Client: The site I care about features a loop glycine, with no side chain to cover its backbone. It belongs to a bacterial heavy-metal-associated domain-containing protein, and I have a 93-residue minibinder to go with it.

Target: MTTTLKVDGMTCQGCVGNVTSLLEGVIGVQSVKVTLTPGRAVVVHGEQVTPGALVDAVEGAGFDAQVQPA

Starting binder: SIAREIERVKQEMREVAGEFIRRLKFVRSRREKRRLILRHIRKLRVVRIKTVRLLRRARRLGAPRRDIIALEKQLRRVERQLAIQIEEARRLQ

Backbone model:
């Protein structure tokens, strides 16, 4: 499954790395691609992963996240 | 202004999170991880206190509703993260 998140507030490549690291730490996440421009995270994951868990991970890095429609 | 102070508290959350993430990369043991999480909890509690204080002042001063909502959202975010990290620290005990 693939979930796309809009991520607000990232201003540097260090921020991208922090968000990537937290998303990769979610059990069941297979791959993560985070971009700064646009502020976005594309996450490939198993069905046990909820969009809420992905939002929690991004918010744990201190940024706002919003699930984008498929 | 209240809006500027909201941005400062949000930025502090990002800085606290960034330091935690950077240190996690070098953790090699369950005990080291628990120690790092406990340190992170202490820092998150400081962010929570600052957020609560700012929210109380914003309410007292009659700040715009959008600022109150933003502070309430920030407070819920910090509390959610505290709950997650407290549970993880207990699991690693």
């Amino acid at each position: 499954m693939t979930t796309t998140l809009k991520v607000d507030g990232m201003t540097c490549q260090g921020c991208v790395g922090n968000v990537t690291s937290l998303l990769e730490g979610v059990i069941g996440v297979q791959s993560v691609k985070v971009t700064l421009t646009p502020g976005r995270a594309v996450v490939v994951h198993g069905e046990q992963v909820t969009p809420g868990a992905l939002v929690d991970a991004v918010e744990g890095a201190g940024f706002d996240a919003q699930v984008q429609p498929a | 202004s209240i809006a500027r102070e909201i941005e400062r508290v949000k930025q502090e959350m990002r800085e606290v999170a960034g330091e935690f993430i950077r240190r996690l990369k070098f953790v090699r043991s369950r005990r080291e991880k628990r120690r790092l999480i406990l340190r992170h909890i202490r820092k998150l509690r400081v962010v929570r206190i600052k957020t609560v204080r700012l929210l109380r002042r914003a309410r007292r001063l009659g700040a715009p509703r959008r600022d109150i909502i933003a502070l309430e959202k920030q407070l819920r975010r910090v509390e959610r993260q505290l709950a997650i990290q407290i549970e993880e620290a207990r699991r690693l005990q």

Consultant: That is target Gly62, which the binder faces with helices 1 and 3. Every structure and outcome we discuss is computed, and none is measured.

Client: The first step is R77Y. Binder Arg77, in helix 3, rests against target Glu59 and forms a salt bridge with Asp64.

Consultant: By the score, it is far inferior to the start, and no reliable pose emerges. Tyrosine has no positive charge, which probably matters between two acidic target residues.

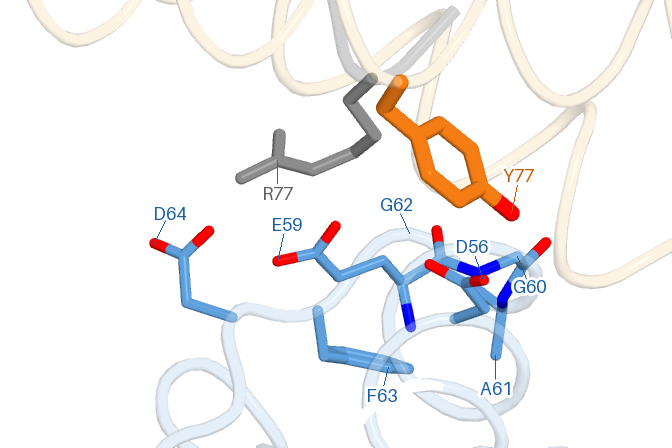
R77Y laid onto the earlier pose near target Glu59 and Asp64, with the old side chain gray, the new one orange and target residues blue. Each close-up shows one of several predicted models, with close polar atoms joined by dashes; the text goes by what most predictions agree on, which may be fewer bonds.

Client: What about A17V? Binder Ala17, in helix 1, sits against target Ala61.

Consultant: It is about level by the score, so the start remains the running best. Valine still meets Ala61, suggesting room for a little more bulk. Binder Met13, Arg14 and Lys73 gain contacts with target Gly62, Ala61 and Glu59 respectively, to no net benefit.

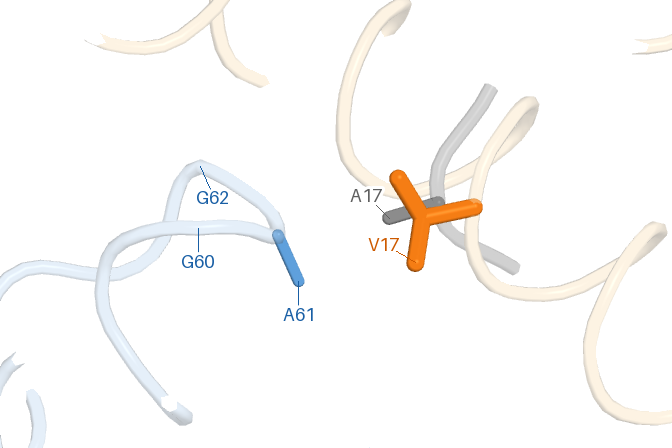
A17V beside target Gly60, Ala61 and Gly62.

Client: And R14Y? Binder Arg14, in helix 1, lies against target Gly9, Gly62 and Phe63 and hydrogen-bonds to the Gly62 backbone.

Consultant: That is far inferior by the score, with no dependable placement. A rigid ring probably cannot copy the way arginine runs along the loop and donates a hydrogen bond to its backbone.

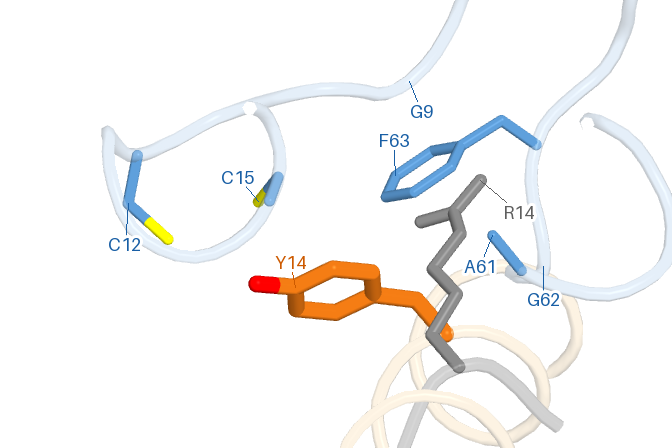
R14Y near target Gly9, Gly62 and Phe63.

Client: Next is Q85K. Binder Gln85, in helix 3, has no lasting contact with the target.

Consultant: The variant is superior by the score and becomes the running best. Lys85 makes no lasting contact either, so the contacts do not explain the gain. Extra positive charge may suit the acidic target surface, but that is conjecture.

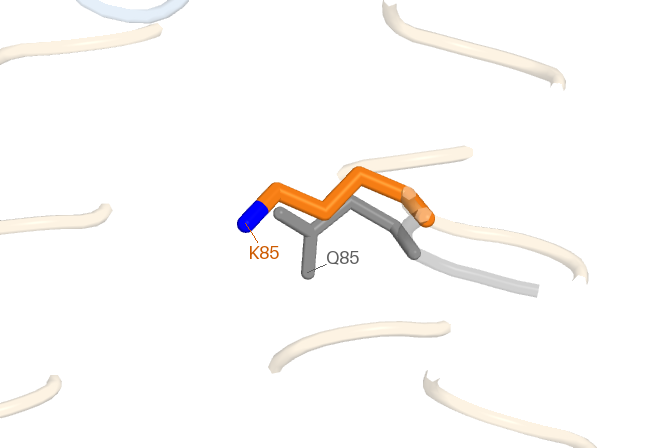
Q85K, with no target residue close enough to be drawn.

Client: On that background, how does I84T do? Binder Ile84, in helix 3, leans on target Asp56.

Consultant: The score puts it as inferior to the running best. Thr84 has no persistent target contact, although binder Arg80 gains a salt bridge with target Glu59. The smaller, polar side chain seems unable to cover Asp56.

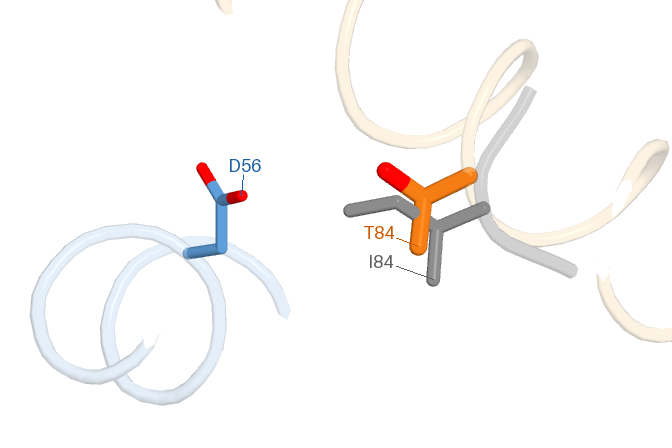
I84T beside target Asp56.

Client: What happens with R14L? In the running best, binder Arg14 touches target Gly62 and Phe63 and keeps its backbone hydrogen bond.

Consultant: Leucine is far inferior by the score, and the complex cannot be modelled with confidence. Its side chain offers nonpolar surface but no hydrogen bond, so packing alone appears insufficient.

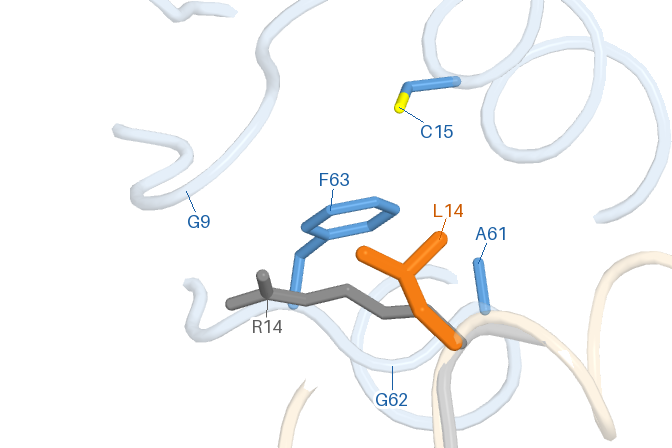
R14L laid onto the earlier pose near target Gly62 and Phe63.

Client: Then I21M. Binder Ile21, in helix 1, nestles against Asn18 and Leu22 on a target helix.

Consultant: This mutation is far inferior by the score and leaves the pose uncertain. Methionine is hydrophobic too, but longer and more flexible, and it may fit poorly where the helices meet.

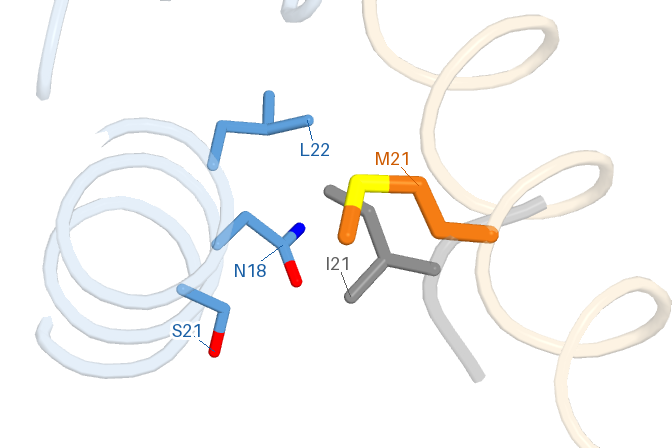
I21M near target Asn18, Ser21 and Leu22.

Client: How about I84R, replacing the binder isoleucine that lies against target Asp56?

Consultant: By the score, it is inferior. Arg84 touches Asp56 and forms a salt bridge with it, but binder Arg80 switches its own bridge from Asp56 to Glu59, and binder Gln81 loses contact with Glu59. The new pair seems to displace an existing one instead of adding to it.

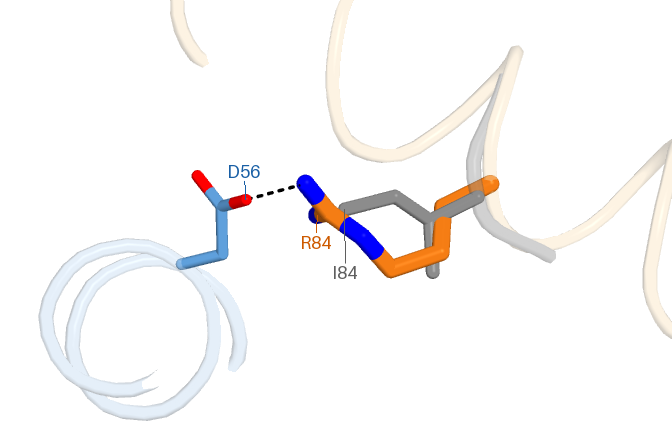
I84R beside target Asp56.

Client: R14E reverses the charge of the binder residue lying along target Gly62 and Phe63. What follows?

Consultant: A far inferior design by the score, without a trustworthy pose. Glutamate cannot donate a hydrogen bond to a backbone carbonyl, and it brings negative charge to an already acidic site. Either could contribute.

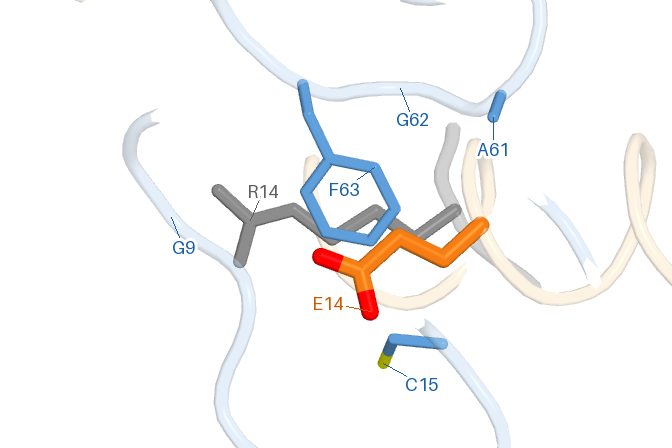
R14E near target Gly62 and Phe63.

Client: And A17L, where the binder's alanine meets target Ala61?

Consultant: It proves far inferior by the score, and no convincing complex is predicted. Since valine is tolerated, the likely limit is space, with leucine reaching too far for such a close approach.

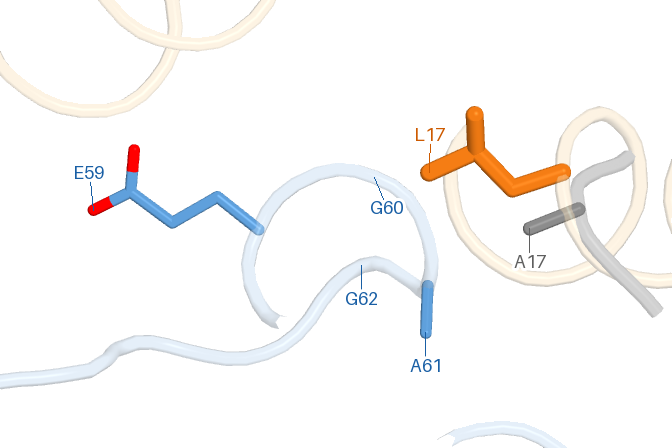
A17L near target Gly60, Ala61 and Gly62.

Client: What of I21V, which trims the binder isoleucine touching target Asn18 and Leu22?

Consultant: Valine is superior by the score, and the running best now carries Q85K+I21V. Val21 contacts target Ser21 and Leu22, and binder Phe20 also reaches Leu22, while binder Gln81 loses touch with target Glu59. A compact side chain plausibly lets the helices settle together, which also fits the methionine result.

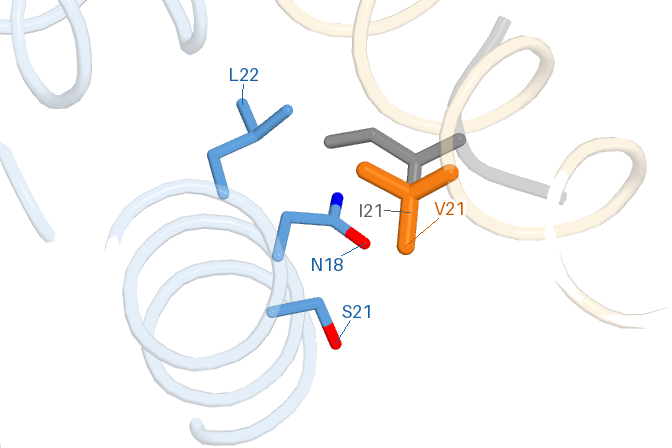
I21V near target Asn18, Ser21 and Leu22.

Client: From there, take R14A. Binder Arg14 still contacts target Phe63 and bonds to the Gly62 backbone.

Consultant: The score rates it far inferior, and the binder has no well-defined position. Alanine is unlikely to clash, so this points to the loss of arginine's own interactions.

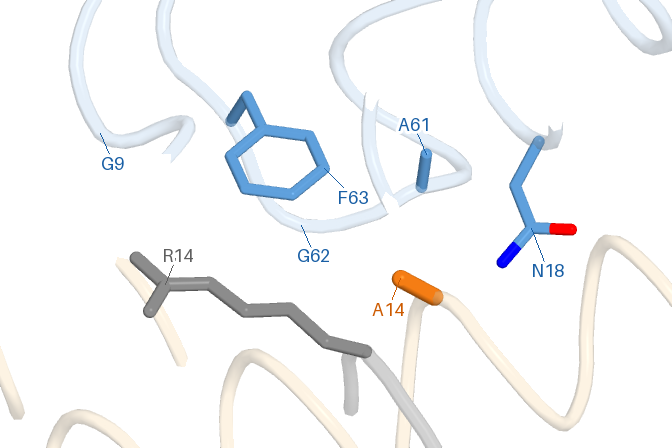
R14A near target Gly62 and Phe63.

Client: Suppose R14Y is made on this newer background, replacing the same contacts with target Gly62 and Phe63?

Consultant: It is again far inferior by the score, though this time there is a pose. Tyr14 touches target Cys15 and Phe63 and hydrogen-bonds to the Cys15 backbone. Binder Arg77 gains Phe63 and Gln81 regains Glu59, but Phe20 loses Leu22. These new contacts apparently cannot replace the hold on Gly62.

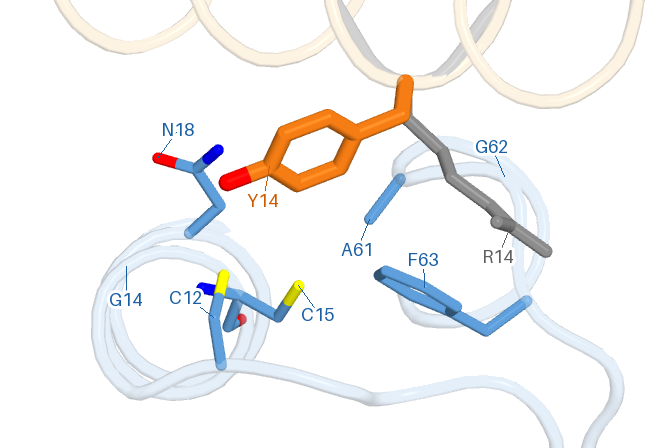
R14Y near target Cys15, Gly62 and Phe63.

Client: Now Q81D. Binder Gln81, in helix 3, hydrogen-bonds to the backbone of target Asp56 and rests on Gly60.

Consultant: The result is far inferior by the score, with no secure docking. Aspartate is shorter, lacks the amide donor and puts a negative charge near Asp56 and Glu59, all plausible costs.

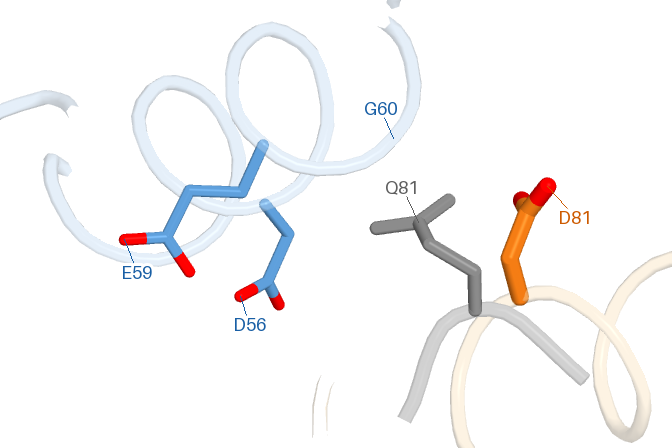
Q81D near target Asp56, Glu59 and Gly60.

Client: What does F20Q do? Binder Phe20, in helix 1, lies against target Leu22.

Consultant: Glutamine comes out far inferior by the score. It keeps no regular contact with the target, presumably because a polar amide is a poor substitute for an aromatic ring against leucine.

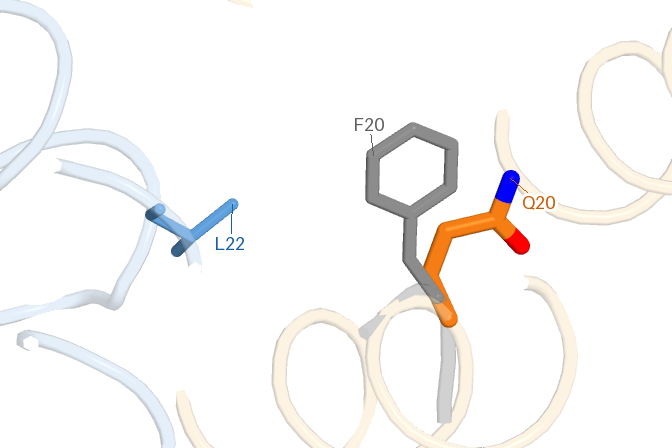
F20Q beside target Leu22.

Client: And G18R? Binder Gly18, in helix 1, only grazes target Asn18.

Consultant: That step is inferior by the score. The new arginine does lie against Asn18, but binder Val21 loses target Ser21. The added bulk may disturb the neighbouring fit.

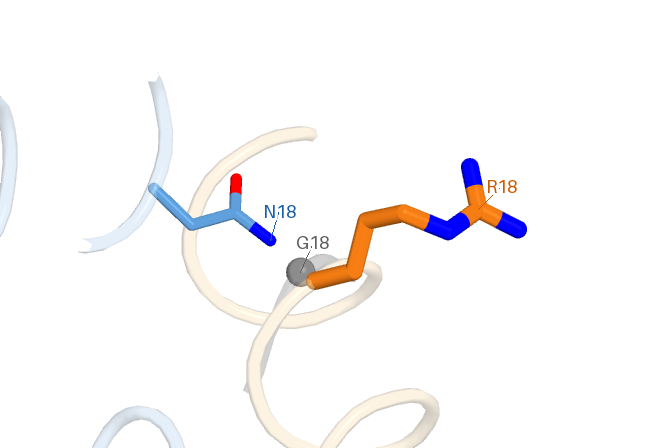
G18R beside target Asn18.

Client: How does I84K fare in place of the binder isoleucine on target Asp56?

Consultant: Lysine is inferior by the score. It just brushes target Ala57, and binder Arg80 gains a bridge to Glu59, as it does with threonine or arginine here. Isoleucine's nonpolar fit seems more useful than a positive charge, even beside an aspartate.

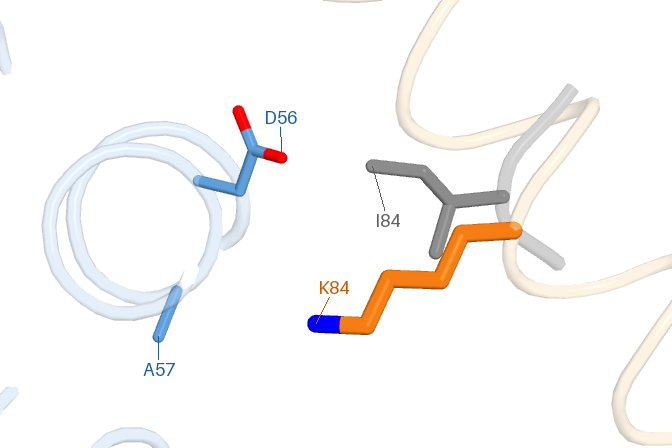
I84K near target Asp56 and Ala57.

Client: Consider R80N. Binder Arg80, in helix 3, forms a salt bridge with target Asp56.

Consultant: By the score, this is inferior to the running best. Asn80 still hydrogen-bonds to Asp56, but a neutral partner probably offers less than the charged pair.

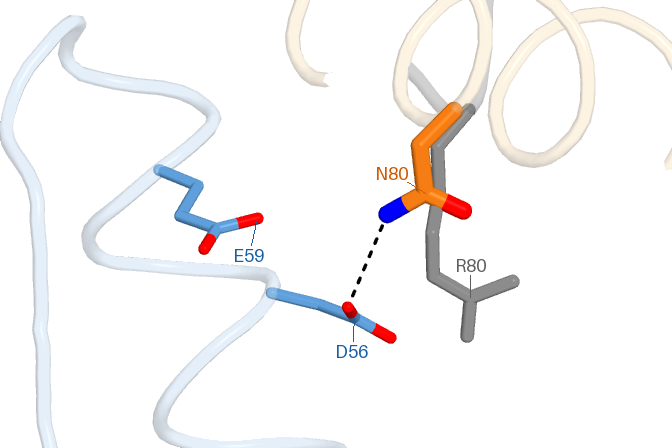
R80N near target Asp56 and Glu59.

Client: And M13V? Binder Met13, in helix 1, makes only glancing contact with target Glu59, Gly60 and Gly62.

Consultant: It is superior by the score and becomes the running best. Val13 sits against Gly62, and a short, branched side chain may rest on that exposed backbone more neatly than flexible methionine.

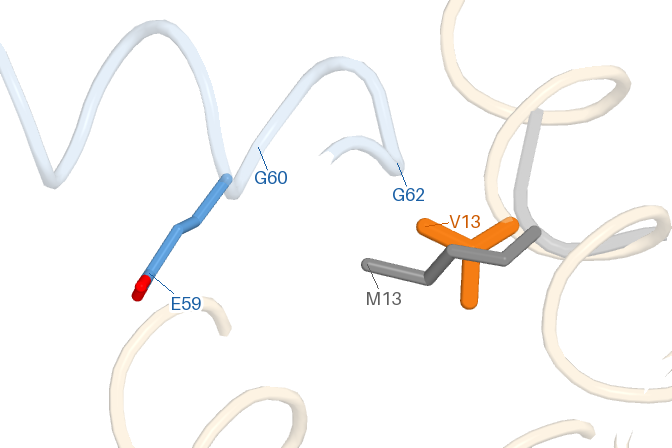
M13V near target Glu59, Gly60 and Gly62.

Client: Which design is best overall?

Consultant: The one carrying M13V+I21V+Q85K. It is far superior to the start by the score, and its interface is predicted with confidence.

Final binder: SIAREIERVKQEVREVAGEFVRRLKFVRSRREKRRLILRHIRKLRVVRIKTVRLLRRARRLGAPRRDIIALEKQLRRVERQLAIKIEEARRLQ

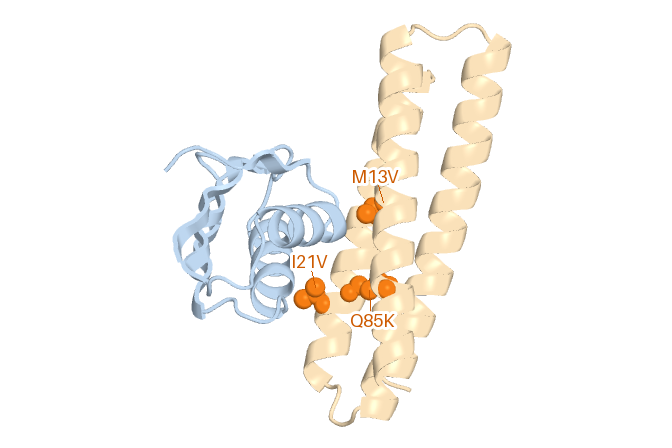
The whole final complex, with the target pale blue, the binder pale orange and the side chains that differ from the start as orange spheres.

Client: So what does this target want from a binder?

Consultant: On helix 1, the predictions favor Arg14, bonded to the backbone of target Gly62 and lying against Phe63. Around it they favor compact nonpolar residues: Val13 on Gly62, alanine or valine at position 17 on Ala61, and Val21 on Ser21 and Leu22. Aromatic Phe20 also covers Leu22.

On helix 3, they favor positive charge facing the target's acids, with Arg77 paired to Asp64 and Arg80 to Asp56. Binder Lys73 also bridges to Asp64, though no step tests it. Gln81 supplies an amide for the Asp56 backbone, Ile84 adds nonpolar packing, and Lys85 is preferred without a direct contact.

They argue against replacing Arg14, putting long side chains at binder positions 17, 18 or 21, making 20 or 84 polar, removing the charge at 77 or 80, and placing an acid at 81.